Side-chain changes in a nanobody directed at a bacterial PilZ domain-containing protein

Target, a bacterial PilZ domain-containing protein: MSDKAEDRRDSPRIPMRLKVRREGSSGDFEQHDGDLSLGGCAWQGTGWEQGARVEVRFSLPILPDEVEAKGEVLHVAQGGGLPSARVRFVDLPVESELAIARHLDEVQRGAGRP

Starting nanobody (VHH): EVQLVESGGGLVQPGGSLTLSCAASGSTFGISYMAWYRQAPGKKRELVAGIRSSGTAWYMDSVKGRFTISRDNAKNSVYLQMNSLRAEDTAVYYCAALVRISGGGGKLYWGQGTLVTVSS

Here is the predicted structure of the unmutated complex.
């Protein structure tokens, strides 16, 4: 019996509305429906290339203010539709990393039935 | 697996001080942070202070200047020095450790908590 690709040792990924722009830009953030993990996030959209530096914002129910994170696009994968950009967080402040970890832990506990 | 044991809680008058300790044991390789959370009755568990293995610390606003987090990496231990305690600091304090795992993820481990009561 093969284990599926979702070995349960990795951190969960959760759906997340993300606000994204290029690092250093003064422009408006683009909104994307994507996902969040402790180490990064992903969304579908054109115009992102490997190595691009980004600013990412998202809301967690346990915090009053949006989390502001910097990231780097690791990989752009082709799906059945729009390409998918996968981002790792870089230089994430202590409070932000712990807030993400806490939120993921709470979601996992609330949905943690096998 | 990581096990965390807190100690140092107790009853203290407003303005008093306490030091909380937390020792990590087990598979402690890969601990990137240790942190203190607290939970007062009827409230959500909240992050109080955190510290990276590098020593970089963070504090919630209401405790800045009163609480100090420190870490002894050789002992895999974290400490919270709490000064100028107020009634609103009354809570169960939990130690937490964030362990990074492959694939960019992480897992948060929790202790069983230690009660701090600040009462006049």
């Amino acid at each position: 019996m093969s284990d599926k690709a979702e070995d349960r040792r990795d951190s969960p990924r959760i759906p997340m509305r993300l606000k994204v722009r290029r690092e250093g830009s003064s422009g408006d953030f683009e909104q994307h429906d994507g996902d969040l993990s402790l180490g990064g996030c992903a969304w579908q959209g054109t115009g992102w290339e490997q190595g691009a530096r980004v600013e990412v914002r998202f809301s967690l129910p346990i915090l009053p203010d949006e989390v502001e994170a910097k990231g780097e696009v690791l990989h752009v994968a082709q799906g059945g539709g729009l390409p998918s950009a996968r981002v790792r967080f870089v230089d994430l402040p202590v409070e932000s990393e712990l807030a993400i970890a806490r939120h993921l832990d709470e979601v996992q506990r609330g949905a943690g039935r096998p | 697996e990581v096990q965390l044991v807190e100690s140092g809680g107790g009853l203290v008058q407003p303005g008093g001080s306490l030091t909380l300790s937390c020792a990590a044991s087990g598979s402690t390789f890969g601990i990137s942070y240790m942190a203190w959370y607290r939970q007062a009755p009827g409230k959500k568990r909240e992050l109080v202070a955190g510290i990276r293995s590098s020593g970089t610390a963070w504090y919630m606003d209401s405790v800045k200047g009163r609480f100090t987090i420190s870490r002894d990496n050789a002992k895999n231990s974290v400490y919270l020095q709490m000064n100028s305690l107020r009634a609103e600091d009354t809570a169960v304090y939990y130690c937490a450790a964030l362990v990074r795992i492959s694939g960019g993820g992480g897992k948060l481990y929790w202790g069983q908590g230690t009660l701090v009561t600040v009462s006049s």

The modelled site combines a helical stretch of the target (V94, E95, E97, L98, A101, R102, D105 and R109) with loop residues D7 to S11, L38, G39, P61, L92 and P93. Numbering is sequential along each chain and follows no antibody scheme. All structures and binding effects are computed estimates that only experiments could confirm. Each trial is compared with the reference, the best design up to that point.

Trial 1 makes R52T in CDR2 of the starting nanobody, which has no reliable pose from which to read contacts. The variant is predicted to bind worse. Its placement is also uncertain, so contacts cannot explain the loss, and R52 stays.

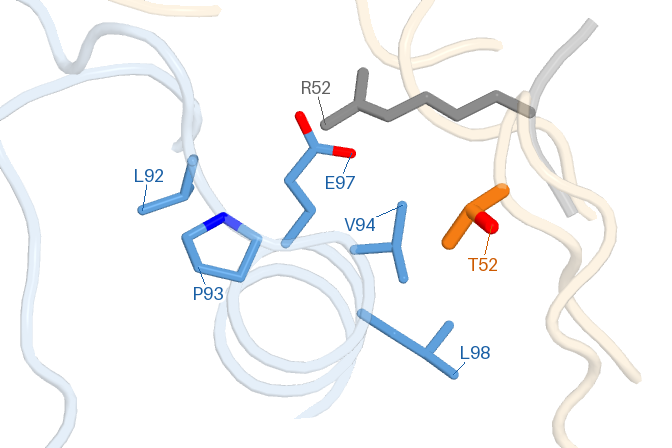
R52T with target L92, P93, V94, E97 and L98, showing the old side chain in gray, the new one in orange and the target residues in blue. These views use one predicted model apiece and draw its polar contacts as dashes; the text goes by what most predictions agree on, which may be fewer bonds.

Trial 2 makes W58Y/I101Y, in CDR2 and CDR3, where the old contacts are likewise undefined. The result is a large predicted gain, and the variant becomes the reference. The nanobody now has a defined pose, with Y58 against target V94 and E95, and Y101 against target R9. The tyrosines may anchor it to both helix and loop, though their separate contributions are unknown.

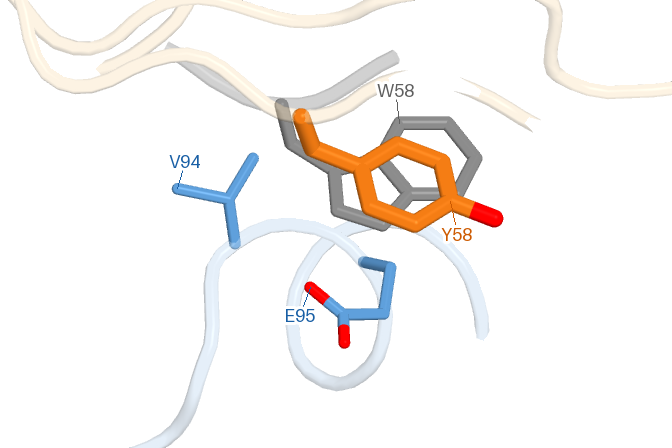
W58Y with target V94 and E95.

Trial 3 makes L108F in CDR3, where the leucine lies against target R102. The variant is predicted to bind more tightly, and F108 is carried forward. The ring contacts target A101, R102 and D105, although binder L98 loses its contact with target E97. A broad, flat, nonpolar side chain probably covers this part of the helix better than leucine does.

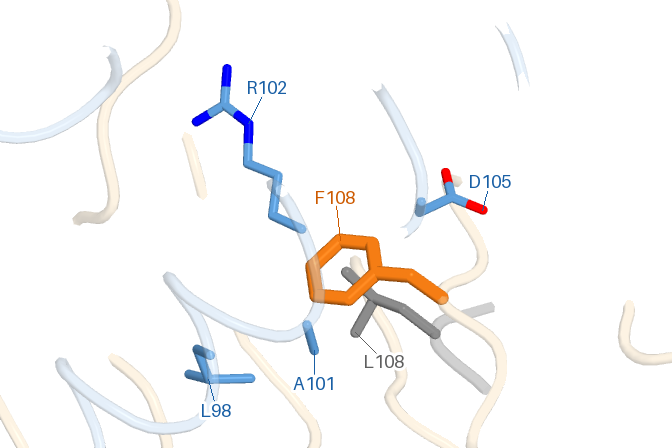
L108F with target L98, A101, R102 and D105.

Trial 4 makes F108H, replacing the ring that rests on target A101, R102 and D105. The variant ranks far lower and can no longer be placed reliably. Histidine is smaller and more polar, and may be a poor match for alanine and the aliphatic part of arginine.

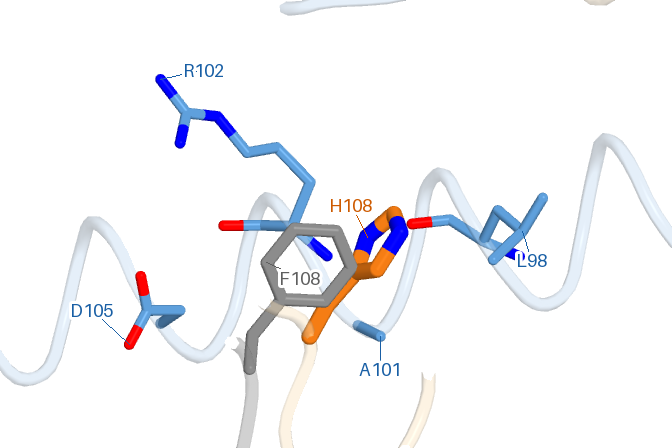
F108H with target L98, A101, R102 and D105.

Trial 5 makes F108W at the same contact with target A101, R102 and D105. It is predicted to destabilize the complex greatly, again leaving no dependable pose. The indole may be too bulky, which suggests that this position needs the right size as well as a nonpolar surface. F108 stays.

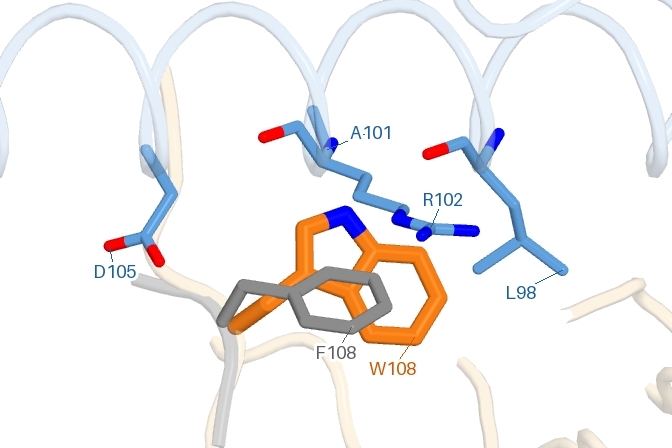
F108W laid onto the reference pose, with target L98, A101, R102 and D105.

Trial 6 makes G50D/L98Y. Binder G50 in CDR2 only grazes target V94 and L98, while binder L98 in CDR3 sits against target L98 and A101. The pair is predicted to bind much more weakly and is dropped. No clear pose emerges. A charge beside nonpolar residues or crowding by the tyrosine could each be responsible.

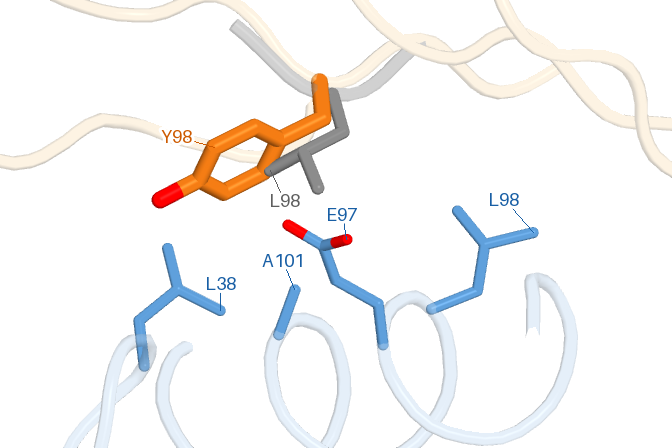
Binder L98Y laid onto the reference pose, with target L38, E97, L98 and A101.

Trial 7 makes Y33W/L98E. Y33 in CDR1 contacts target V94, E97 and L98 and hydrogen bonds to E97, while binder L98 meets target L98 and A101. The predicted loss is large, and the pose becomes uncertain. Glutamate may be repelled by target E97 and tryptophan may not fit, but the two effects cannot be separated. Neither change is kept.

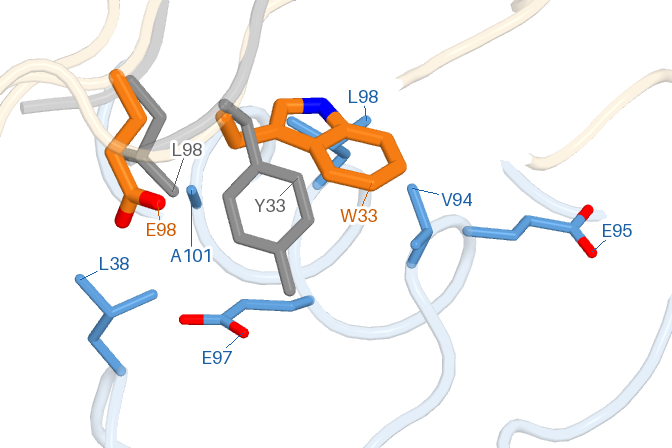
Binder Y33W/L98E laid onto the reference pose, with target L38, V94, E95, E97, L98 and A101.

Trial 8 makes Y33T alone, replacing the tyrosine that spans target V94, E97 and L98. The variant is predicted to bind better and becomes the reference. T33 contacts only target L98, but binder R52 gains a salt bridge to target E97, and binder L98 regains its contact with that glutamate. The smaller residue probably leaves room for its neighbors to engage the helix, outweighing its own lost contacts.

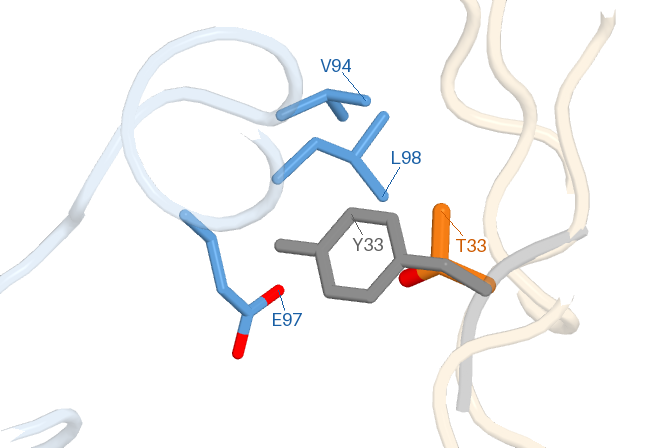
Y33T with target V94, E97 and L98.

Trial 9 makes S102T in CDR3, where the serine backbone hydrogen bonds to the backbone of target D7. Predicted binding is essentially unchanged, so S102 stays. Threonine keeps the bond, presumably because it involves no side-chain atoms.

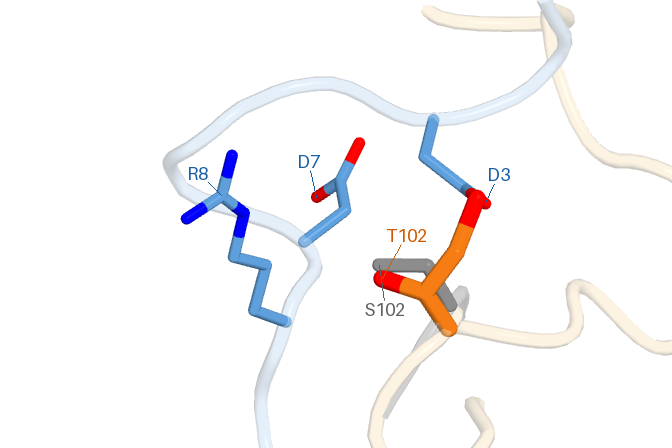
S102T with target D3, D7 and R8.

Trial 10 makes Y101F, removing the hydroxyl from a residue that lies against target D7 and R9 and hydrogen bonds to R9. The variant ranks about level with the reference, which is retained. F101 keeps the packing without the hydrogen bond, suggesting that the bond adds little.

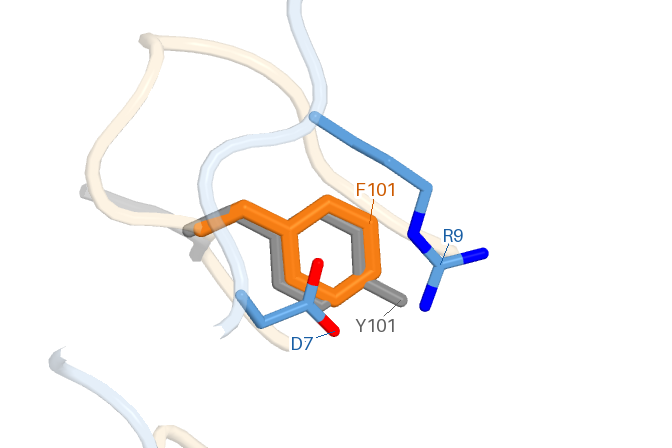
Y101F with target D7 and R9.

Trial 11 makes G50Y/G106V. G50 lightly contacts target V94 and L98, and G106 in CDR3 just reaches target L38. The pair is predicted to bind far worse and is not kept. Y50 meets target V94, E95 and L98 and hydrogen bonds to E95, V106 rests on target L38, and binder L98 gains contact with target L98. However, binder L47 loses target E95, and binder R52 loses both its hydrogen bond to target L92 and its salt bridge to E97. Added bulk at one or both positions appears to displace interactions worth more than the new ones.

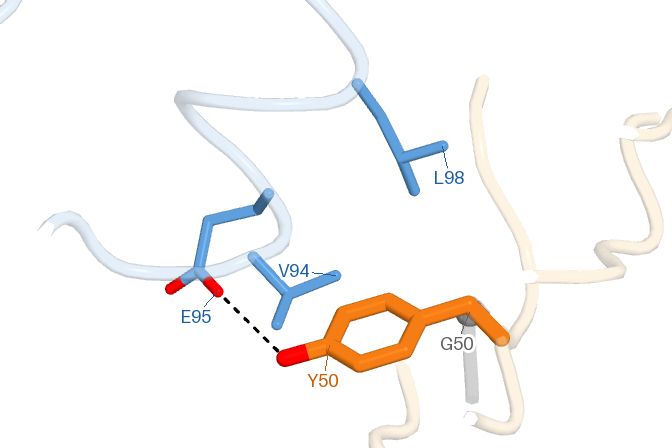
G50Y with target V94, E95 and L98.

Trial 12 makes R52Q. The arginine hydrogen bonds to the backbone of target L92, lies along V94 and forms a salt bridge with E97. The variant is predicted to bind more weakly, and R52 stays. Q52 keeps only the V94 contact, while binder T33 gains a hydrogen bond to E97. Since threonine also ranks lower here, the position probably benefits from arginine's reach and positive charge.

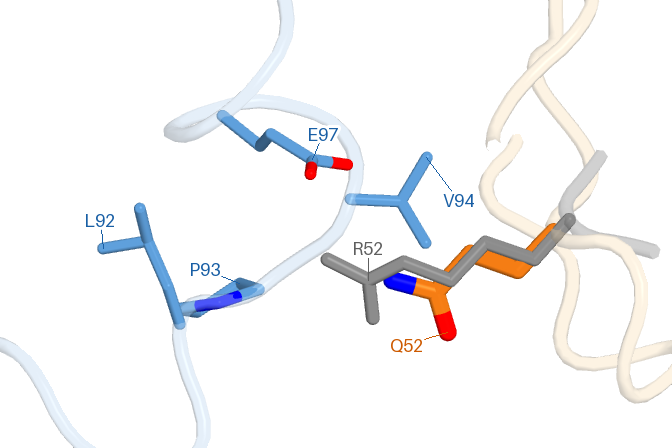
R52Q with target L92, P93, V94 and E97.

Trial 13 makes G103S in CDR3, where the glycine skims target D7 to D10. The predicted effect is neutral, and the change is not carried forward. S103 only brushes target S11. Binder Y101 loses contact with target D7, and the backbone hydrogen bonds from binder S102 and G105 to target D7 and R9 disappear. The contacts do not explain why the ranking holds.

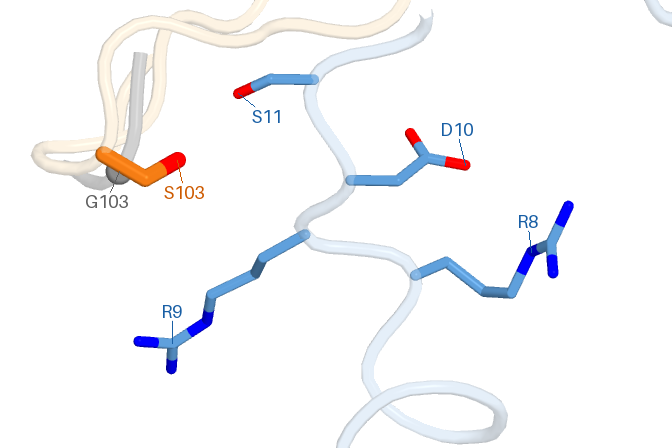
G103S with target R8, R9, D10 and S11.

Trial 14 makes S102K at the serine whose backbone pairs with target D7. The variant is predicted to bind about as well, leaving the reference in place. The backbone bond persists, and the lysine forms no salt bridge, so its charge seems to go unused.

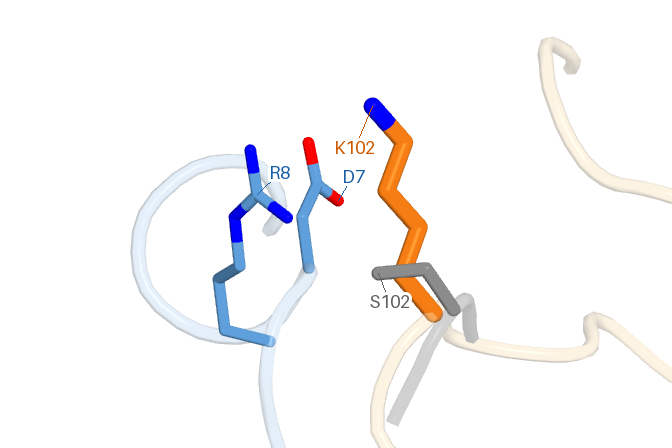
S102K with target D7 and R8.

Trial 15 makes R100N/G105W in CDR3. R100 contacts target L38 and forms a salt bridge with E97, while G105 shares a backbone hydrogen bond with target R9. The pair is predicted to destabilize the complex and is dropped. N100 scarcely reaches L38 and E97, and W105 lies against target P12 and Q108. Binder Y101 loses its contacts with target D7 and R9, although binder T33, G103 and F108 gain contacts with target E97, S11 and L98, respectively. The missing salt bridge, a rearranged loop or both may account for the loss.

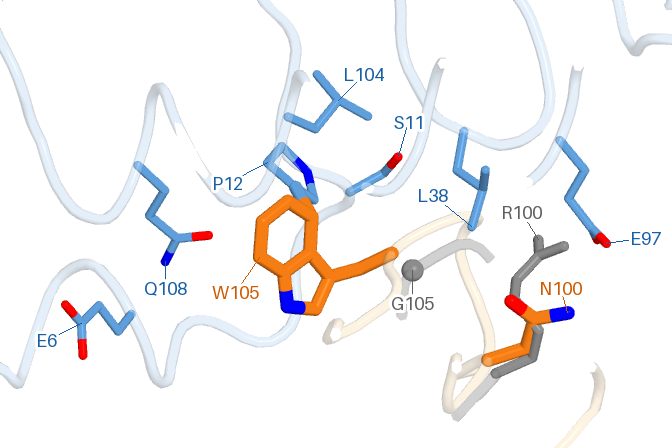
R100N/G105W with target E6, S11, P12, L38, E97, L104 and Q108.

Trial 16 makes S102N, again at the backbone contact with target D7. There is no clear predicted gain or loss, and S102 stays. Asparagine preserves the bond, as threonine and lysine do, consistent with a position that acts through its main chain.

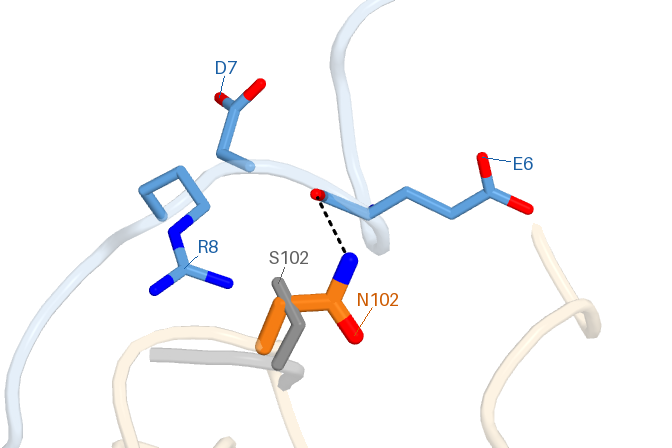
S102N with target E6, D7 and R8.

The best design is the reference from trial 8, which carries Y33T/W58Y/I101Y/L108F. It is predicted to bind far better than the start, and its interface is modelled with confidence.

Final nanobody: EVQLVESGGGLVQPGGSLTLSCAASGSTFGISTMAWYRQAPGKKRELVAGIRSSGTAYYMDSVKGRFTISRDNAKNSVYLQMNSLRAEDTAVYYCAALVRYSGGGGKFYWGQGTLVTVSS

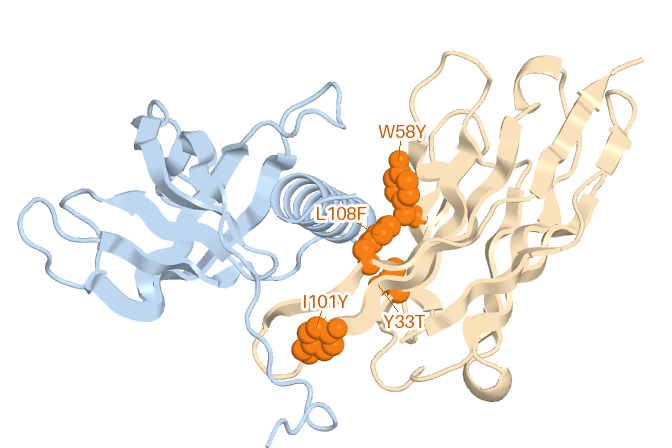
The final complex, with the target in pale blue, the nanobody in pale orange and the side chains that differ from the start as orange spheres.

The predictions favor a binder that covers the nonpolar parts of the target helix and offers positive charge to target E97. Binder R52 and R100 supply that charge, with the clearer evidence for R52. Phenylalanine at 108 suits target A101, R102 and D105 better than leucine, histidine or tryptophan, and a small threonine at 33 is preferred to tyrosine. Binder L47, Y58, L98 and W110 complete the modelled packing along the helix, and K107 pairs with target D105. Against the target's D7 to R9 loop, either tyrosine or phenylalanine serves at binder position 101, and position 102 tolerates varied polar side chains.

The predictions disfavor shortening and neutralizing the arginines that reach target E97. They also caution against bulk or negative charge at binder positions 50 and 98, and against enlarging G105 or G106, although the evidence for these positions, as for R100, comes only from paired changes. New contacts appear to be a poor trade when they displace the existing interactions with E97.